An aspartate on an exposed loop is the landmark of this site on a bacterial HTH ArsR-type domain-containing protein. The binder is an antibody Fv. Every structure here is a prediction, and every outcome is computed from those structures rather than measured.

Target: MKKTASAFKAIGEPNRLKIVELLSSGEKCVCEIEAALDLPQNLVSHHLRVLREADLITVCCEAQWKHYSLNKKSINSLAKNLQNLTHKKCSNISPRKSCTL

Starting binder: VH: DVQLQESGPSLVKPSQTLSLTCSVTGDSITNRSWSWIRKFPGNRLEYMGYVTNSGYTYYNPSLKSRISITRDTSKNQYYLDLNSVTTEDTATYYCANYSGDYWGQGTLVTVSA VL: DIVLTQSPATLSVTPGNSVSLSCRASQSIGIYLHWYQQKSHESPRLLIKYAIFLESGIPSRFRGRGRGTRFRLSINSVETEDFGMYFCQQTYNDDVTFGGGTKLEIK

Co-folded model of the target and the binder:
């Protein structure tokens, strides 16, 4: 439950959501991510760290360049958790009680 | 696609505030980070500062007591205010995105009594 | 502050010859070095990002190289349209800076 909430908090920021979207088409180097966000590198590094700590992306280092990919298992688990909330049956009809101040 | 245009006065008196507008078309200013750069006589470029897509600002330390960069997302514009100008602030002022893919045409601002 | 020193200040060349422009950083900036061209009465034009990556629409006669503190911009077989100012820029830290520029002029 708290891991799920942390993951939603991590992707609930516009720049971090854009990073997840960019990585949906495959592995990207840090330079490609920085160019696409049009942000200073320190701010991009912050967003990448938040996503990595939430286990939503993975990093690989090659020749001093960092490459990032989606953690598809983690993202799929997050999507299933959300879907499970909408699949509950509405099997009972209870009379509504009036709200009084 | 993305286009930038500077607007504002071409002549400012010493001790006044220089105020410039950058109008952006072809993208929302909330999608990018935006910069002000100036070119002095003699072809020296100075990076003045930026505002990020979330509104965070950075200012060149040499200007930080005099500079303000703001934006109006409803007008898709961002602004430069430079206080207490002197003749040494005479330059061509450019707006650009942070990565430098898109630049305005530049506007010459002369500071003269 | 990270200082970028460009050399030479002026470079005279006959069209068709090749040139190399230098930019040196006062400390290591990794790959966070970018090259701009500025012709008279025009805005700066981004040529190369991250030391080596040629921007879309820039002719392949332009090439960047370097890492750390030493960077070069090469122009193979200079064309008449290439004359103007060339600036390096670093974005390694928040204090973004430009070099002093190199003027490329016809010999």
């Amino acid at each position: 439950m708290k891991k799920t909430a942390s993951a939603f908090k991590a992707i609930g920021e516009p720049n971090r959501l854009k990073i997840v979207e960019l990585l949906s088409s495959g592995e990207k180097c840090v330079c490609e991510i920085e160019a696409a966000l049009d942000l200073p590198q320190n701010l991009v590094s912050h967003h990448l760290r938040v996503l990595r700590e939430a286990d939503l992306i993975t990093v690989c280092c090659e020749a001093q360049w960092k490459h990032y990919s989606l953690n598809k298992k983690s993202i799929n688990s997050l999507a299933k958790n959300l879907q499970n909330l909408t699949h509950k049956k509405c099997s009972n009809i209870s009379p509504r009680k009036s709200c009084t101040l | 696609d993305v286009q930038l245009q500077e607007s504002g006065p071409s002549l400012v008196k010493p001790s006044q505030t220089l105020s410039l507008t950058c109008s952006v078309t072809g993208d929302s200013i909330t999608n990018r980070s935006w910069s002000w750069i100036r070119k002095f006589p003699g072809n020296r470029l100075e990076y003045m500062g930026y505002v990020t897509n979330s509104g965070y600002t950075y200012y060149n330390p040499s200007l930080k007591s005099r500079i303000s960069i703001t934006r109006d997302t409803s007008k898709n514009q961002y602004y430069l205010d430079l206080n207490s100008v002197t003749t040494e602030d005479t330059a061509t002022y450019y707006c650009a995105n942070y990565s430098g893919d898109y630049w305005g045409q530049g506007t010459l601002v002369t500071v003269s009594a | 502050d990270i200082v970028l020193t460009q050399s030479p200040a002026t470079l005279s060349v006959t069209p068709g010859n090749s040139v190399s422009l230098s930019c040196r950083a006062s400390q290591s900036i990794g790959i966070y070095l970018h090259w701009y061209q500025q012709k008279s009465h025009e805005s700066p034009r981004l040529l190369i990002k991250y030391a080596i990556f040629l921007e879309s629409g820039i002719p392949s006669r332009f090439r960047g190289r370097g890492r750390g503190t030493r960077f070069r911009l090469s122009i193979n077989s200079v064309e008449t349209e290439d004359f103007g100012m060339y600036f390096c820029q670093q974005t390694y830290n928040d204090d973004v800076t430009f070099g002093g520029g190199t003027k490329l002029e016809i010999k």

Binder residues carry H: or L: for the heavy or light chain, numbered sequentially along each; unprefixed residues belong to the target. The aspartate is Asp38, and the heavy chain gathers around its loop, while the light chain faces Cys31, Glu34, Gln41 and Trp65. Each mutant makes one swap in the incumbent, the best design so far, and is compared with it.

## Mutant 1: L:Asp94

Problem: L:Asp94, in CDR-L3, only grazes Asn42. What does L:Asp94Asn do?

Solution: Predicted affinity falls sharply, and the starting design stays. The mutant has no reliable pose. The charge may matter, but so faint a contact does not explain the loss.

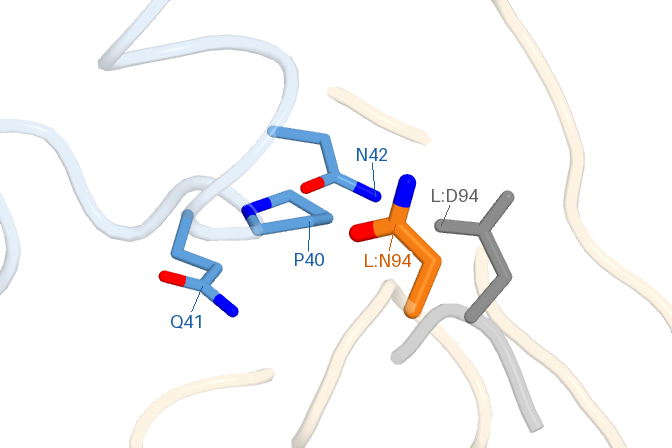
L:Asp94Asn laid onto the earlier pose near Pro40, Gln41 and Asn42, with the old side chain gray, the new orange and target residues blue. Each close-up shows one of several predicted models, with close polar atoms joined by dashes; only those that persist from model to model count as bonds in the text.

## Mutant 2: H:Ser33

Problem: H:Ser33, in CDR-H1, hydrogen-bonds to the backbone of Asp38. How does H:Ser33Phe fare?

Solution: It ranks far lower and is dropped. No dependable pose emerges, probably because a bulky ring cannot fit where serine sits against the target's main chain.

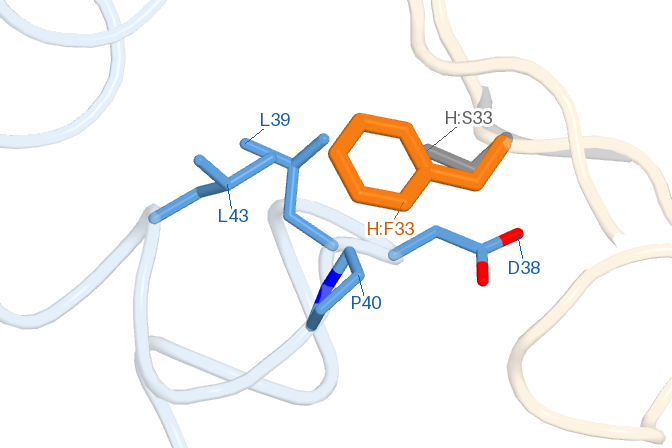
H:Ser33Phe laid onto the earlier pose near Asp38, Leu39, Pro40 and Leu43.

## Mutant 3: H:Arg32

Problem: H:Arg32, in CDR-H1, packs against Asp38 and forms a salt bridge with it. What follows from H:Arg32Lys?

Solution: The mutant outperforms in silico and becomes the incumbent. Lysine keeps the packing without the salt bridge. H:Ser33 adjusts its bonding to Asp38, H:Asp101 comes near that like charge, and L:Asn93 replaces L:Tyr92 in bonding to Gln41. These shifts do not clearly explain the gain.

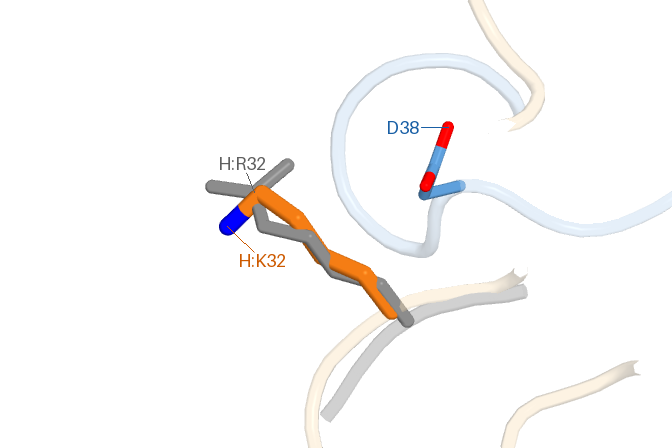
H:Arg32Lys beside Asp38.

## Mutant 4: L:Asn93

Problem: L:Asn93, in CDR-L3, now makes a backbone hydrogen bond to Gln41. Does L:Asn93Thr change anything?

Solution: The ranking hardly moves, so asparagine stays. Threonine makes no lasting contact and some packing is lost elsewhere, but L:Tyr92 resumes bonding to Gln41, which may compensate.

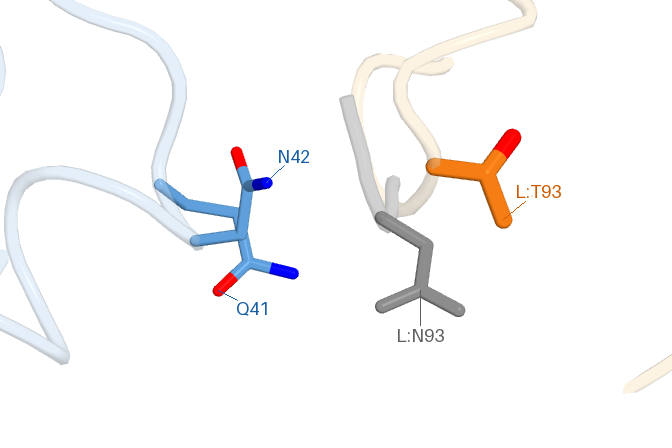
L:Asn93Thr near Gln41 and Asn42.

## Mutant 5: L:Tyr32

Problem: L:Tyr32, in CDR-L1, hydrogen-bonds to Glu34 and rests against both Glu34 and Gln41. What is the effect of L:Tyr32Leu?

Solution: The predicted effect is negative, and tyrosine stays. Leucine touches only Gln41, and CDR-L3 loses contacts with Gln41 and Asn42. A pure hydrocarbon cannot donate a hydrogen bond to Glu34, which is the likely cost.

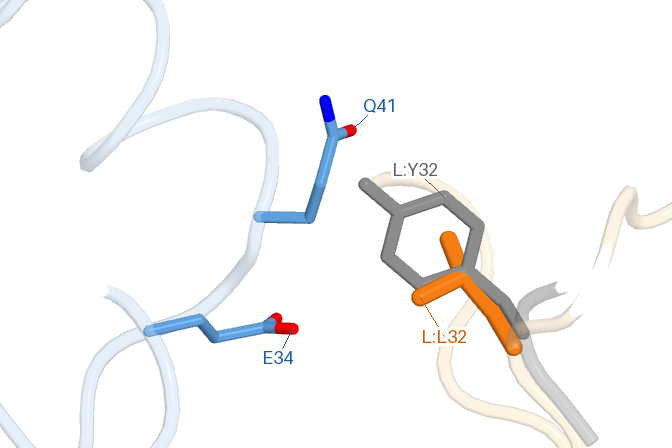
L:Tyr32Leu with Glu34 and Gln41.

## Mutant 6: L:Ile31

Problem: L:Ile31, in CDR-L1, lies against Trp65 on a target strand. Where does L:Ile31His rank?

Solution: It ranks higher and is carried forward. Histidine still meets Trp65, and L:Ile52 regains its contact there. A flat ring may suit tryptophan's broad surface better than a branched chain does.

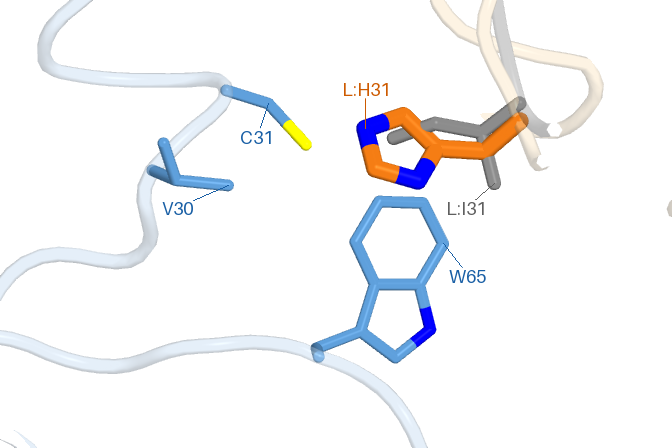
L:Ile31His near Val30, Cys31 and Trp65.

## Mutant 7: H:Tyr98

Problem: H:Tyr98, in CDR-H3, lies across Asp38, Leu39 and Pro40. What happens with H:Tyr98Ile?

Solution: The swap is predicted to weaken binding and is discarded. Isoleucine reaches only Pro40, and contacts with Leu43 and Gln41 lapse elsewhere. It seems too compact to cover the loop.

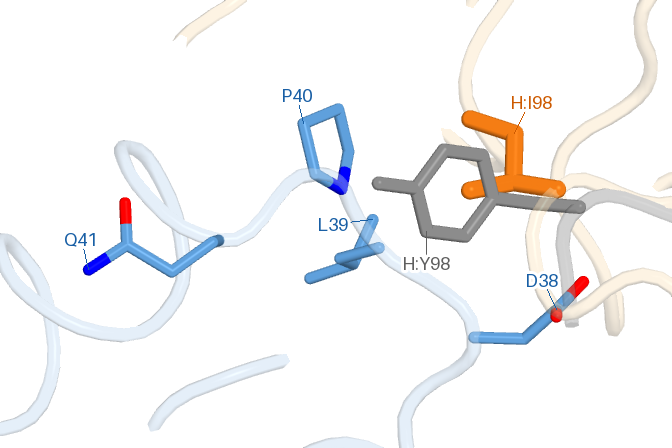
H:Tyr98Ile beside the stretch from Asp38 to Gln41.

## Mutant 8: H:Tyr98

Problem: The same tyrosine still spans Asp38 to Pro40. How does H:Tyr98Phe compare?

Solution: Predicted affinity holds level, and the incumbent remains. Phenylalanine covers the same residues, while L:His31 picks up Cys31. Together with the isoleucine result, this suggests that the ring matters and the hydroxyl is dispensable.

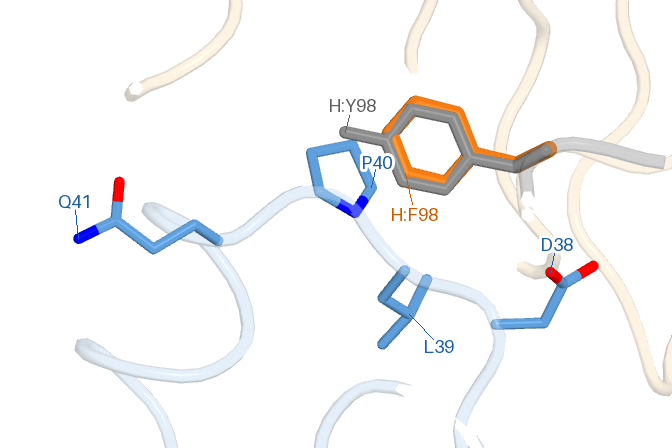
H:Tyr98Phe beside the stretch from Asp38 to Gln41.

## Mutant 9: H:Ser99

Problem: H:Ser99, in CDR-H3, hydrogen-bonds to Asp38 through both backbone and side chain. What comes of H:Ser99Arg?

Solution: It underperforms in silico, so serine stays. Arginine keeps the backbone bond and leans on Ala35, but forms no salt bridge with Asp38. Its charge may be poorly accommodated beside the nonpolar alanine.

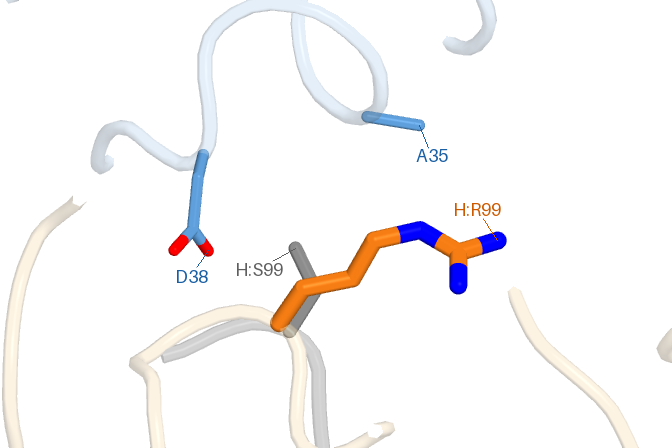
H:Ser99Arg with Ala35 and Asp38.

## Mutant 10: L:Tyr50

Problem: L:Tyr50, in CDR-L2, sits against Cys31. What does L:Tyr50Lys bring?

Solution: Predicted affinity falls, and the swap is not kept. Lysine gains a salt bridge with Glu34 but leaves Cys31, and packing on Trp65, Gln64 and Leu43 is lost elsewhere. An exposed ion pair apparently cannot repay that loss.

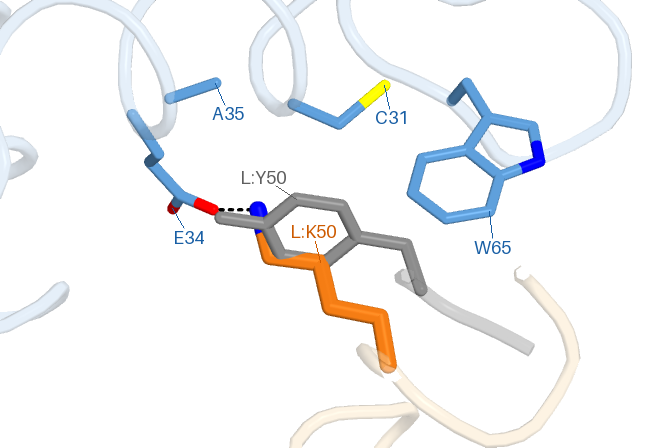
L:Tyr50Lys among Cys31, Glu34, Ala35 and Trp65.

## Mutant 11: L:His31

Problem: L:His31 rests on Trp65. How does L:His31Phe perform?

Solution: The two rank about equally, and histidine is retained. Phenylalanine also packs on Trp65; L:Ile52 loses that contact, while L:Asn93 gains a bond to Asn42. Either ring serves, suggesting that shape counts for more than polarity here.

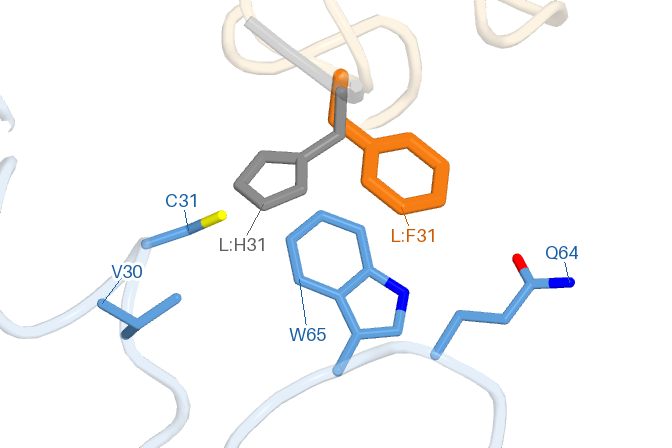
L:His31Phe near Val30, Cys31, Gln64 and Trp65.

## Mutant 12: L:Tyr32

Problem: L:Tyr32 still bonds to Glu34 and touches Gln41. What is the result of L:Tyr32His?

Solution: The predicted effect is neutral, leaving tyrosine in place. Histidine preserves both the Glu34 hydrogen bond and the Gln41 packing. Leucine kept only the latter, so a ring that donates a hydrogen bond appears to be the useful feature.

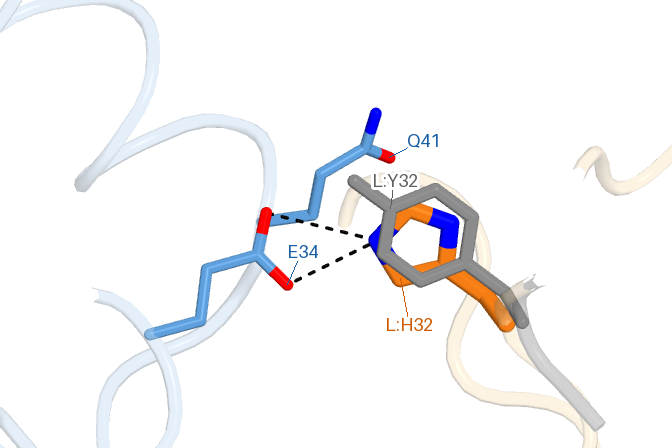
L:Tyr32His with Glu34 and Gln41.

## Mutant 13: H:Asn97

Problem: H:Asn97, in CDR-H3, presses against Asp38 and hydrogen-bonds to it. Where does H:Asn97Pro land?

Solution: It ranks far below the incumbent and is set aside. Proline scarcely reaches Asp38. It has no hydrogen-bond donor, and its rigid ring may also distort the loop that holds the aspartate.

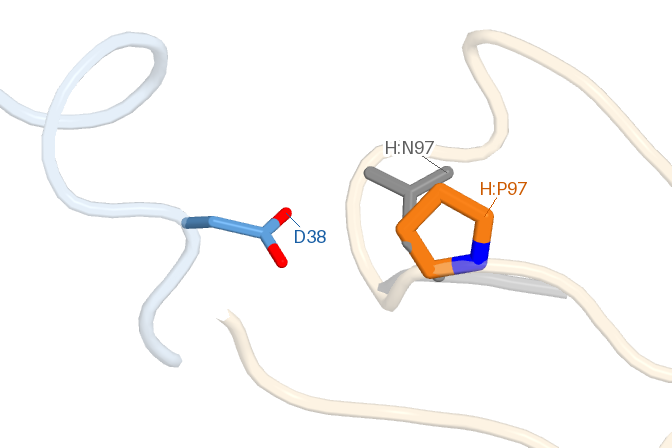
H:Asn97Pro beside Asp38.

## Mutant 14: H:Ser99

Problem: H:Ser99 retains its backbone and side-chain bonds to Asp38. What does H:Ser99Thr do?

Solution: Predicted affinity is essentially unchanged, and serine remains. Threonine keeps both bonds and adds packing on Asp38. The extra methyl group seems to fit while contributing little.

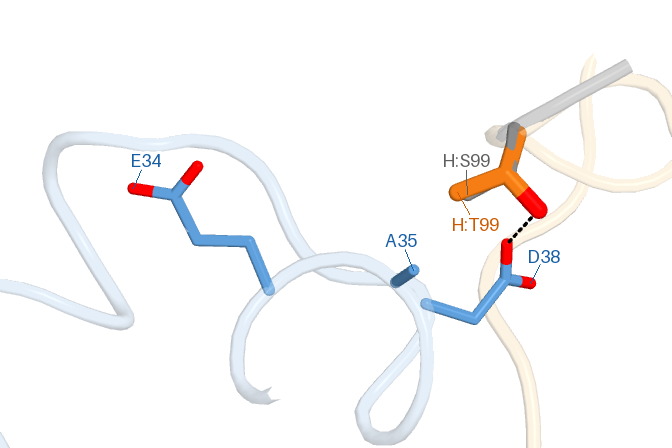
H:Ser99Thr near Glu34, Ala35 and Asp38.

## Mutant 15: H:Ser99

Problem: Starting again from the serine bonded to Asp38, how does H:Ser99Leu fare?

Solution: It is predicted to strengthen binding and becomes the incumbent. Leucine gives up the side-chain bond, keeps the backbone one and packs on Ala35, while L:Asn93 gains a bond to Asn42. Arginine made the same direct contacts yet ranked lower, so the benefit probably lies in covering Ala35 with an uncharged, hydrophobic group.

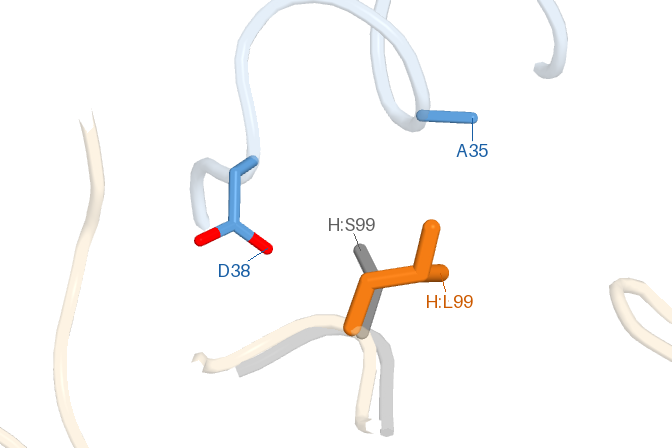
H:Ser99Leu with Ala35 and Asp38.

## Mutant 16: H:Ser54

Problem: H:Ser54, in CDR-H2, just brushes Leu43. What follows from H:Ser54Gln?

Solution: The mutant ranks about level with the incumbent and is not adopted. Glutamine reaches Glu13 and Asn15 with new hydrogen bonds. At the rim of the site, these may merely replace bonds to water.

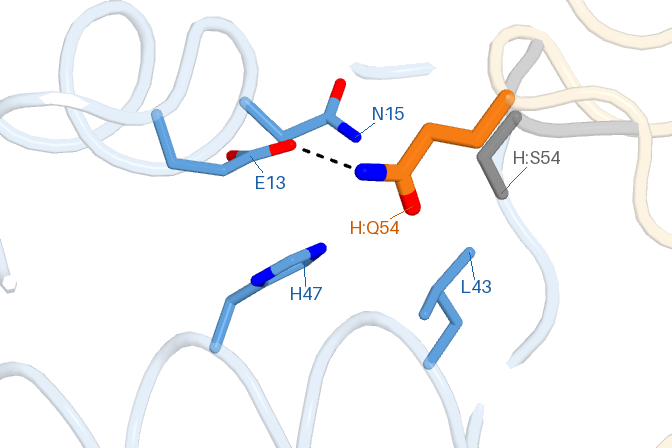
H:Ser54Gln near Glu13, Asn15, Leu43 and His47.

## The resulting design

The best design carries H:Arg32Lys/H:Ser99Leu/L:Ile31His. It ranks far higher than the start, with moderate confidence in its predicted interface.

Final binder: VH: DVQLQESGPSLVKPSQTLSLTCSVTGDSITNKSWSWIRKFPGNRLEYMGYVTNSGYTYYNPSLKSRISITRDTSKNQYYLDLNSVTTEDTATYYCANYLGDYWGQGTLVTVSA VL: DIVLTQSPATLSVTPGNSVSLSCRASQSIGHYLHWYQQKSHESPRLLIKYAIFLESGIPSRFRGRGRGTRFRLSINSVETEDFGMYFCQQTYNDDVTFGGGTKLEIK

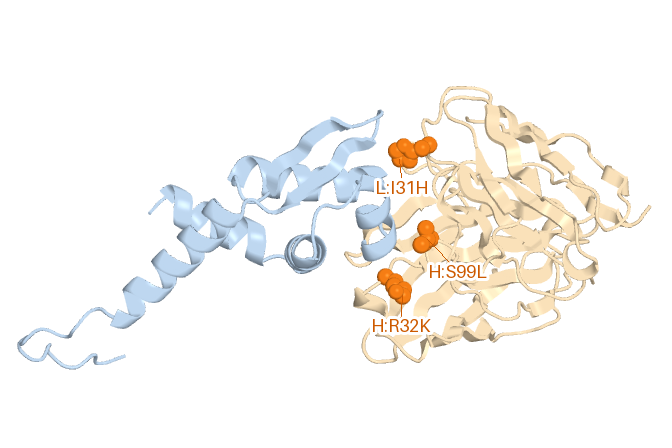
The final complex, with the target pale blue, the binder pale orange and the side chains changed from the start as orange spheres.

The predictions favor a binder that surrounds Asp38 with hydrogen bonds, from a small H:Ser33, from H:Asn97 and from the CDR-H3 backbone. Lysine is preferred to arginine at H:32, an aromatic ring at H:98 covers Asp38 to Pro40, and leucine at H:99 covers Ala35. On the light chain, they favor a ring at L:31 against Trp65, a hydrogen-bonding ring at L:32 for Glu34, and tyrosine at L:50 against Cys31. They also favor keeping L:Asp94, which in the final model bonds to Gln41 and Asn42.

The swaps to avoid, by these predictions, are those that put bulk at H:33, proline at H:97, asparagine at L:94, aliphatic chains at H:98 or L:32, or positive charge at H:99 or L:50. Although the site is acidic, the models reward close-fitting surfaces and well-placed hydrogen bonds more than salt bridges.